Biochemist: The target is a MobA-like NTP transferase domain-containing protein from Micrococcaceae: MTEAPTPGNQRPANTPKAGAGFDALVLAGGRGSRLGGADKAALTLHGQRLVDRVITAARSAGANQVVVIGPPHAGTEADRVVREEPAYGGPLAALAAGIRAVDSEWVMVLACDLQHPLAVATALRTASGMELGDGALLEDEEGHVQWLAGYYRTAAITTACKRLGDEVANAPLRRVLGELELHRIPVGERLSDDIDTPQALATARQSTKPVEPDDARGPGQPGAGRQASAPPTPN

The starting nanobody is: EVQLVESGGGLVQPGRSLTLSCAASGFTFIFFAMGWYRQAPGKQRELVAAIVDGITIYADSVKGRFTISRDNAKNSIYLQMNSLRPEDTALYYCAAWTPGSPTPQYWGQGTQVTVSS

Where do they meet?

Structural biologist: Mainly along the target's helix from Leu118 to Gly129, with neighbouring Met130, the His183–Pro186 strand, Val187, Leu191 and a patch around Ser60. Numbering runs sequentially along each chain, without an antibody scheme. All structures and binding effects here are computed, not measured. Each round modifies the best design so far, the template.

Biochemist: What does Ile55→Leu do in the binder's CDR2?

Structural biologist: Computed binding goes down. Ile55 rests against the target's Ala123, Val187 and Leu191. Leucine is similarly hydrophobic but branches farther from the backbone, so shape may matter, although the variant has no reliable pose to inspect.

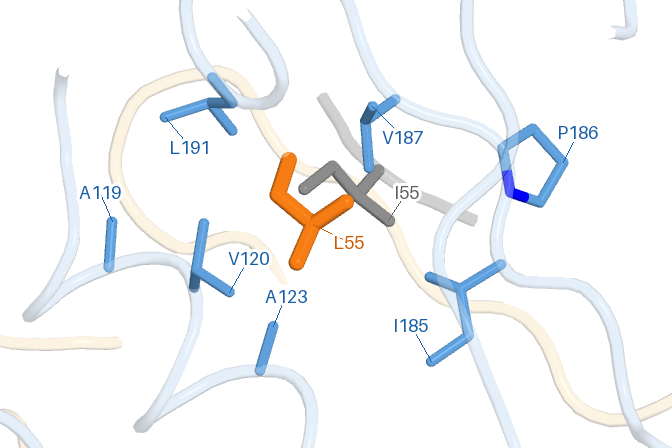
Ile55→Leu, with the old side chain gray, the new one orange, and target residues including Ala123, Val187 and Leu191 blue. These views use one predicted model apiece and draw its polar contacts as dashes; the text goes by what most predictions agree on, which may be fewer bonds.

Biochemist: And Asp53→Gln/Ile57→Gln, in the same loop?

Structural biologist: A large predicted loss. Asp53 meets target Ala119, while Ile57 covers Ala123, Thr126, Ala127 and Met130. A polar amide probably suits that mostly nonpolar patch poorly, but the variant cannot be placed confidently, and either substitution could be responsible.

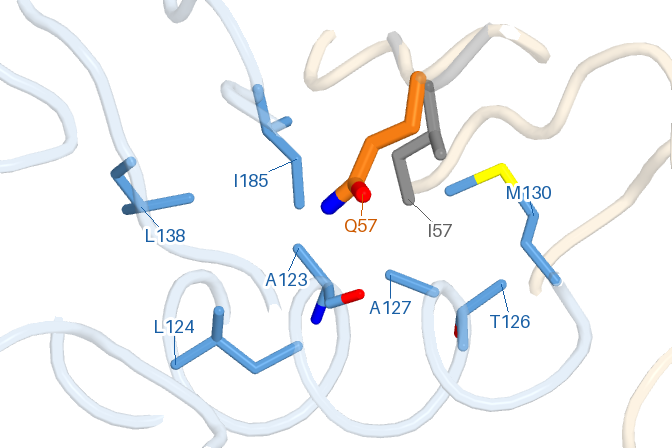
Ile57→Gln, overlaid on the earlier pose, near target Ala123, Thr126, Ala127 and Met130.

Biochemist: What about Phe31→Leu in CDR1?

Structural biologist: Computed binding goes up, and this becomes the template. Phenylalanine lies against target Gly218, whereas leucine only grazes Ala216. The binder shifts, and its Trp97 gains contact with target Arg125, so the smaller side chain may help by letting other residues settle.

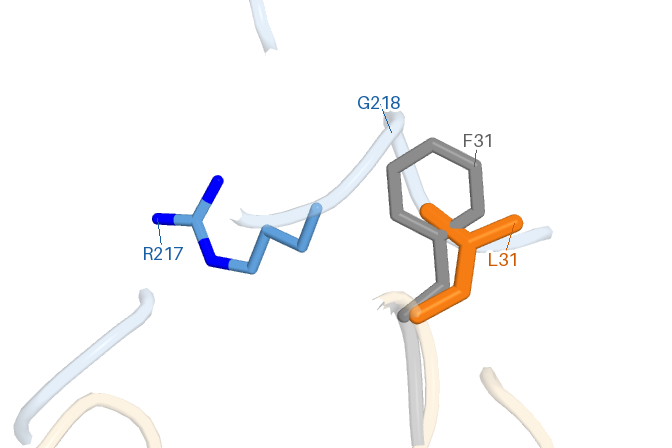
Phe31→Leu near target Arg217 and Gly218, with the old binder overlaid on the new pose.

Biochemist: How about Ile30→Arg/Gln105→Arg, in CDR1 and CDR3?

Structural biologist: A predicted gain, and both are kept. Position 30 gives up contact with target Asp215, and neither arginine finds a steady partner. The pose moves, bringing binder Gln109 against target Pro7, but the contacts offer no clear explanation.

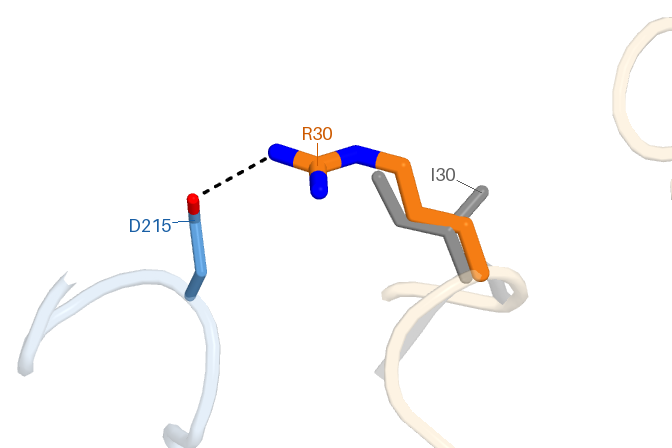
Ile30→Arg near target Asp215, with the old binder overlaid on the new pose.

Biochemist: What happens with Ile57→Val?

Structural biologist: Computed binding drops sharply. Valine still reaches the target's Ala127, Met130 and Ile185 but loses Ala123 and Thr126, and the Pro7 contact disappears as the binder shifts. Isoleucine's one extra carbon apparently helps it span the space between helix and strand.

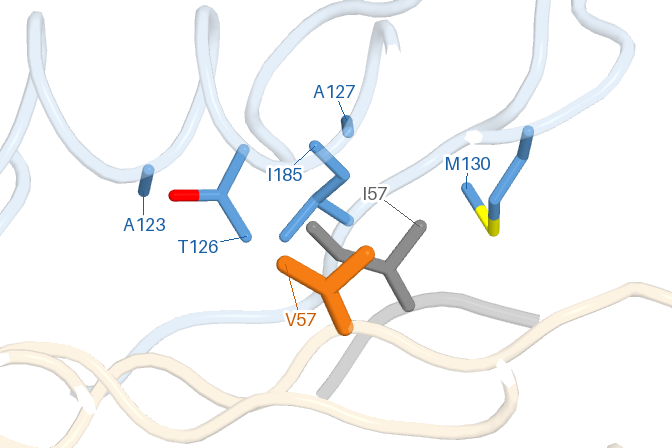
Ile57→Val among target Ala123, Thr126, Ala127, Met130 and Ile185.

Biochemist: And Pro99→Gln/Ser101→Asn in CDR3?

Structural biologist: A predicted loss, despite several new contacts. Pro99 only brushes target Ser60, while glutamine reaches Leu118 and Thr122. However, position 101 trades a backbone hydrogen bond to target Arg125 for a faint touch on Ser60, and binder Val52 leaves target Thr126. Removing proline may also loosen the loop.

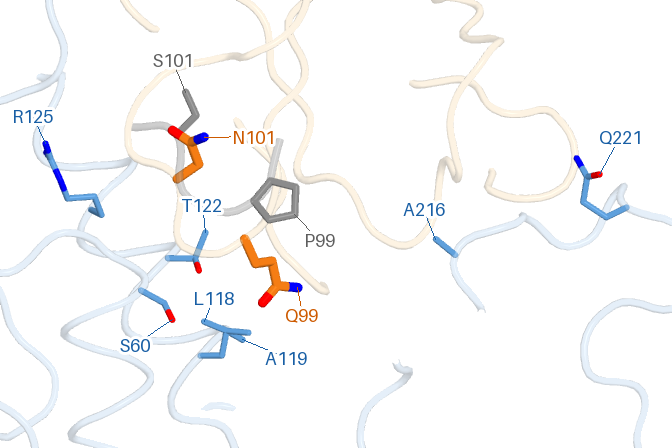
Pro99→Gln/Ser101→Asn near target Ser60, Leu118, Thr122 and Arg125.

Biochemist: What does Ile57→Leu/Ser101→Thr give?

Structural biologist: Computed binding goes down a long way. Leu57 misses the target's Ala123 and Met130, and Thr101 skims Ala61 and Arg125 without the hydrogen bond. The Pro7 contact goes too. This fits a shape preference at 57, although the round cannot separate the substitutions.

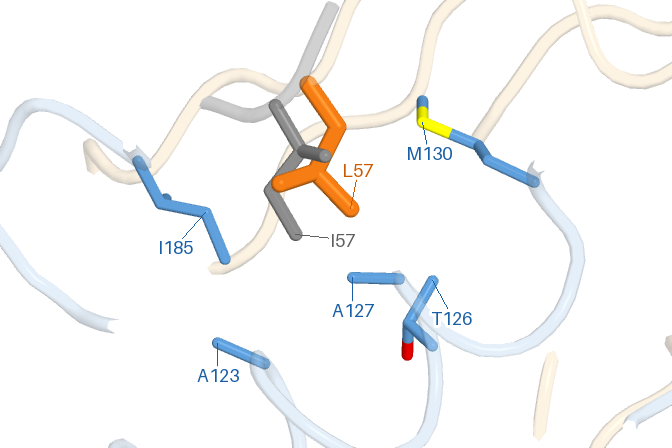
Ile57→Leu among target Ala123, Thr126, Ala127, Met130 and Ile185.

Biochemist: And Arg30→Thr/Ser101→Ala?

Structural biologist: The predicted loss is large. Position 30 has no steady partner either way. Ala101 stays near target Arg125 but lacks the backbone hydrogen bond, and the binder loses target Pro7 while gaining Ala18. Altered loop conformation or the missing charge could contribute.

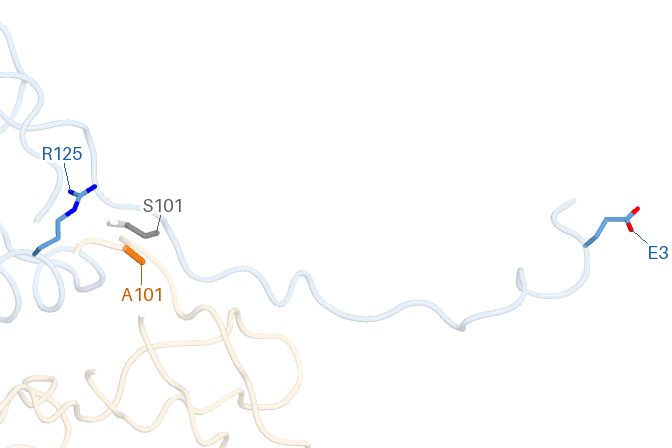
Ser101→Ala with target Glu3 and Arg125.

Biochemist: What about Thr56→Leu/Gly100→Ala, in CDR2 and CDR3?

Structural biologist: Computed binding falls. Position 56 loses its light contact with target Ile185 and Pro186, and the shifted binder leaves Pro7. Ala100 preserves glycine's backbone-to-backbone hydrogen bond with target Ser60, so the cause is unclear.

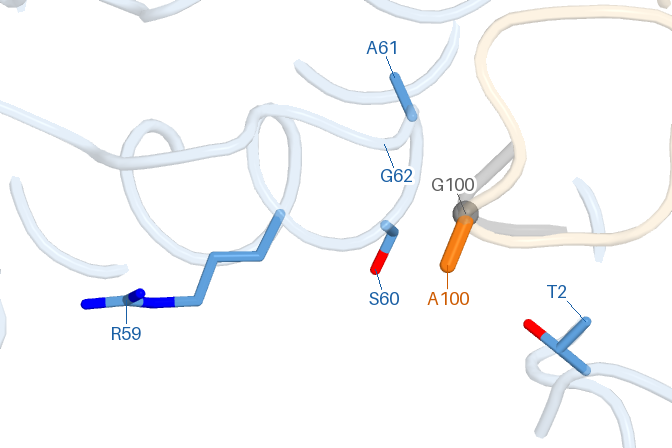
Gly100→Ala near target Ser60, Ala61 and Gly62, with the old binder overlaid on the new pose.

Biochemist: How does Ala33→Pro/Thr98→Arg fare, in CDR1 and CDR3?

Structural biologist: Computed binding rises, and both enter the template. Like alanine, Pro33 lightly touches target Thr122 and Thr126, while both positions lose slight contact with Arg125. Binder Thr103 gains target Ala18. The Pro7 contact vanishes here too, so it looks dispensable. Proline might steady the backbone, but the contacts explain little.

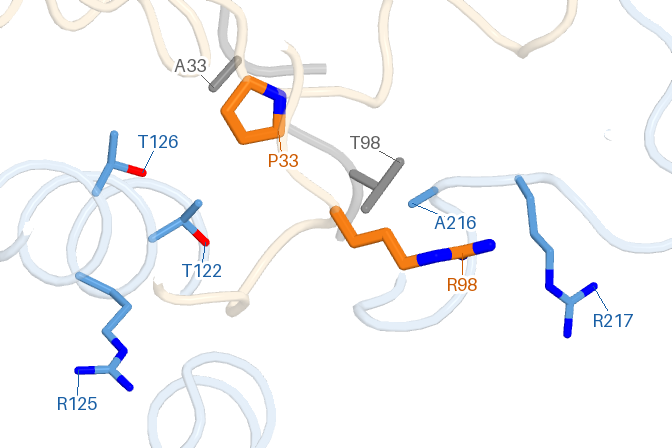
Ala33→Pro/Thr98→Arg near target Thr122, Arg125 and Thr126.

Biochemist: And Leu31→Arg/Ile57→Phe?

Structural biologist: A large predicted loss, with no dependable pose. Leu31 has no steady partner in this template, whereas Ile57 still covers the target's Ala123, Thr126, Ala127 and Met130. An aromatic ring may be too bulky there, though the arginine could also hurt.

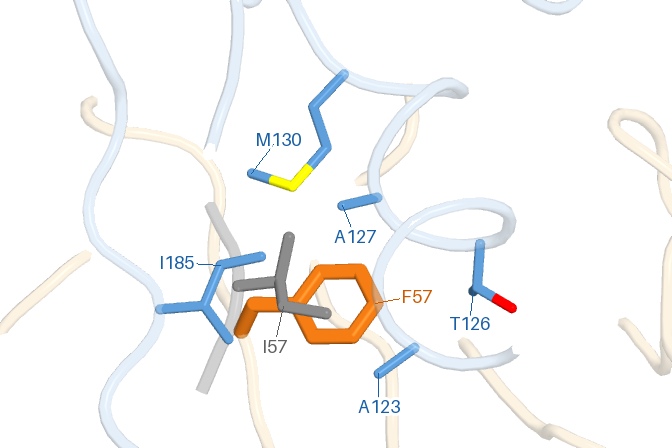
Ile57→Phe with target Ala123, Thr126, Ala127, Met130 and Ile185.

Biochemist: What if Leu31→Phe/Arg98→Thr restores two starting residues?

Structural biologist: Computed binding is about unchanged, so the template stays. Phe31 picks up target Val211 and Ala216, and position 98 remains without a steady partner. This hints that Pro33 matters more than Arg98, unless the two reversions offset each other.

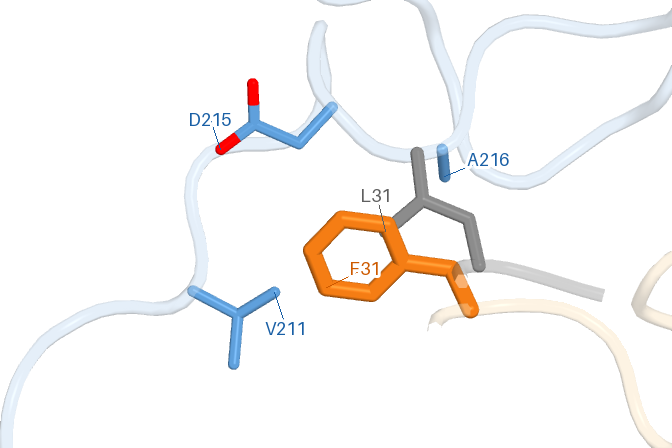
Leu31→Phe near target Val211, Asp215 and Ala216.

Biochemist: And Leu31→Phe/Pro102→Thr?

Structural biologist: Computed binding goes down steeply. Phe31 meets target Val211 and Glu212. In CDR3, Pro102 lies against target Ala18 and Arg125, but threonine retains only Arg125, and binder Thr103 also leaves Ala18, though Gly100 regains its bond to target Ser60. Since Phe31 is tolerated in the previous round, losing proline's rigid ring is the likelier cause.

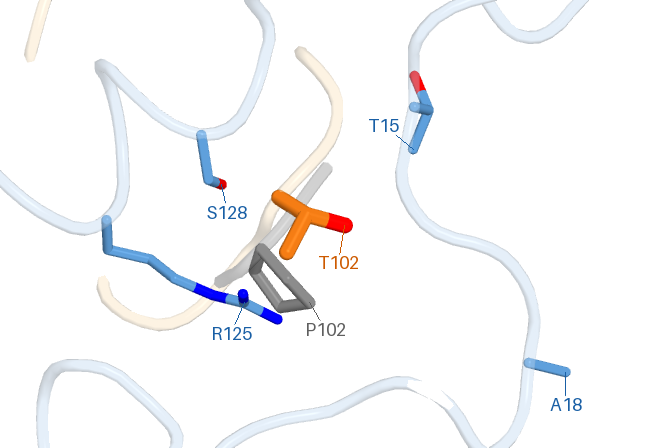
Pro102→Thr near target Thr15, Ala18, Arg125 and Ser128.

Biochemist: What does Ile55→Phe do?

Structural biologist: It brings a predicted loss. The ring keeps isoleucine's target partners, Ala119, Ala123, Val187 and Leu191, and adds Val120 and Leu138, while the pose shifts. With leucine also losing, this hydrophobic patch seems to reward isoleucine's shape more than extra coverage.

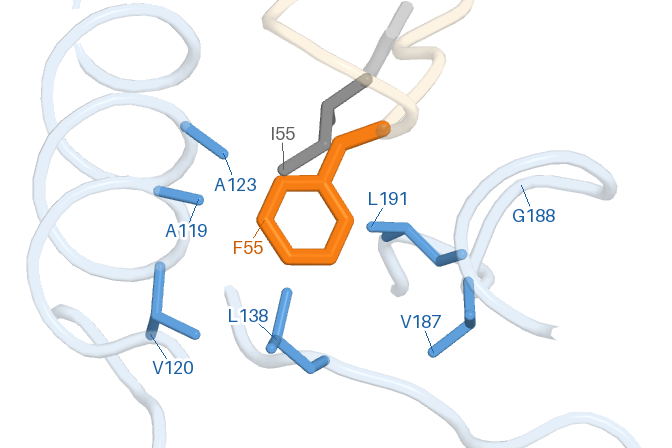
Ile55→Phe among target Ala119, Val120, Ala123, Leu138, Val187 and Leu191.

Biochemist: How about Ser101→His/Arg105→Lys in CDR3?

Structural biologist: Computed binding holds roughly level, and neither is kept. In this template Ser101 only grazes target Arg125, as does histidine, so the earlier hydrogen bond appears nonessential. Position 105 stays positively charged and without a steady contact.

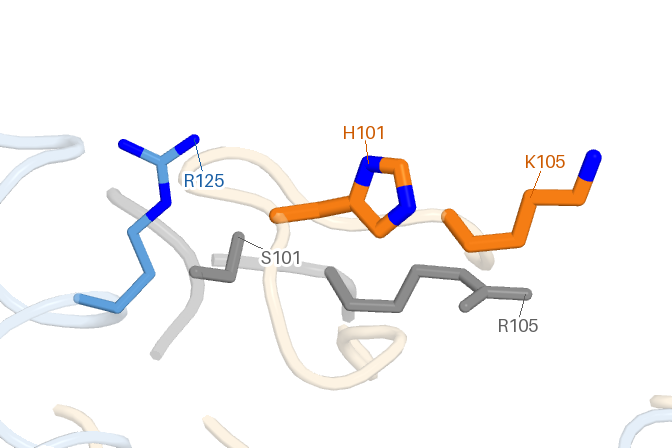
Ser101→His/Arg105→Lys with target Arg125.

Biochemist: And Thr56→Ile/Gly100→Asp?

Structural biologist: A large predicted loss. Position 56 still brushes target Ile185 and Pro186. Gly100 sits lightly between the target's Ser60–Gly62 segment, Thr122 and Arg125, whereas aspartate touches only Ser60. CDR3 leaves target Ala18, while binder Leu47 gains Thr126 and Gly129. A charged side chain may fit poorly in glycine's place, although Ile56 could share the blame.

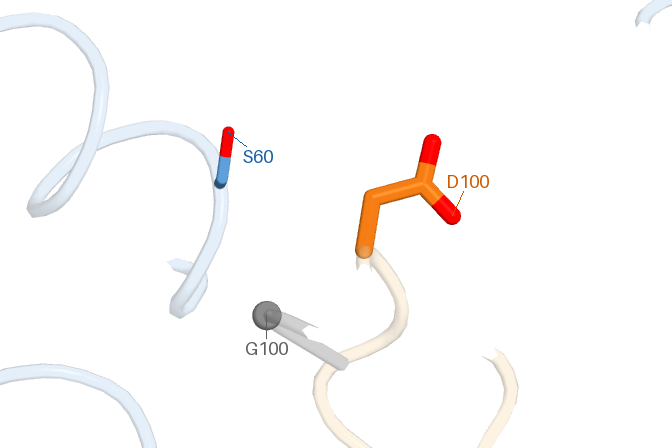
Gly100→Asp near target Ser60, with the old binder overlaid on the new pose.

Biochemist: What about Phe27→Tyr/Thr56→Lys, in CDR1 and CDR2?

Structural biologist: Computed binding goes up, and both are kept. Tyr27 just reaches target Pro219, where phenylalanine has no steady partner, and Lys56 retains the light contact with Ile185 and Pro186. The binder shifts away from target Ala18, setting its Leu31 against Leu118 and its Pro33 against Thr122. Closer seating on the helix may explain the gain, but neither substitution can be credited alone.

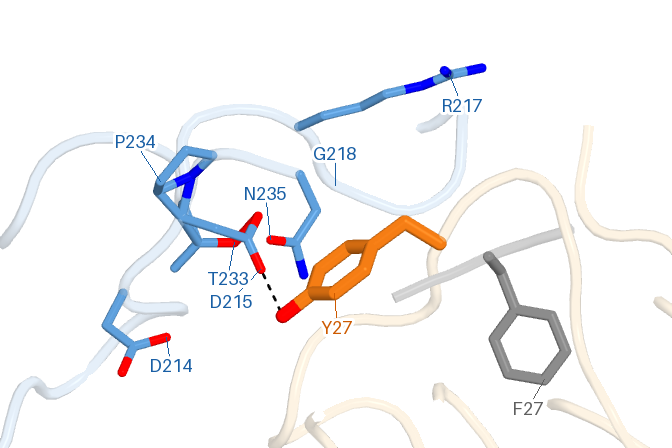
Phe27→Tyr near target Asp214, Asp215, Arg217 and Gly218.

Biochemist: Which design comes out best overall?

Structural biologist: That one, carrying Phe27→Tyr/Ile30→Arg/Phe31→Leu/Ala33→Pro/Thr56→Lys/Thr98→Arg/Gln105→Arg. It shows a large predicted gain over the start, with a confidently modelled interface. Its sequence is: EVQLVESGGGLVQPGRSLTLSCAASGYTFRLFPMGWYRQAPGKQRELVAAIVDGIKIYADSVKGRFTISRDNAKNSIYLQMNSLRPEDTALYYCAAWRPGSPTPRYWGQGTQVTVSS

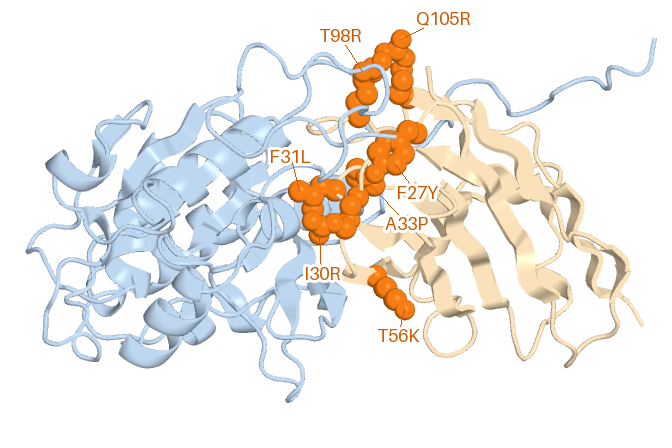
The final complex, with the target pale blue, the binder pale orange and side chains differing from the start as orange spheres.

Biochemist: So what does this target want from a binder?

Structural biologist: The predictions favor closely fitted nonpolar side chains along its helix. Binder Ile55 and Ile57 bridge from that helix toward the target's Met130, Ile185, Val187 and Leu191, while binder Leu31, Pro33, Val52, Asp53 and Trp97 cover the stretch from Leu118 to Thr126. The strand takes polar partners: binder Asp60 and the Tyr58 backbone hydrogen-bond to target His183, and Lys63 to the Arg184 backbone, though no round tests these.

In CDR3, the predictions favor keeping Gly100 and Pro102, on evidence from paired substitutions. Binder positions 31, 98, 101 and 105 tolerate some alternatives. Above all, they favor leaving both isoleucines in place: every variant making either one shorter, bulkier, polar or differently branched lowers computed binding, even when it touches more of the target.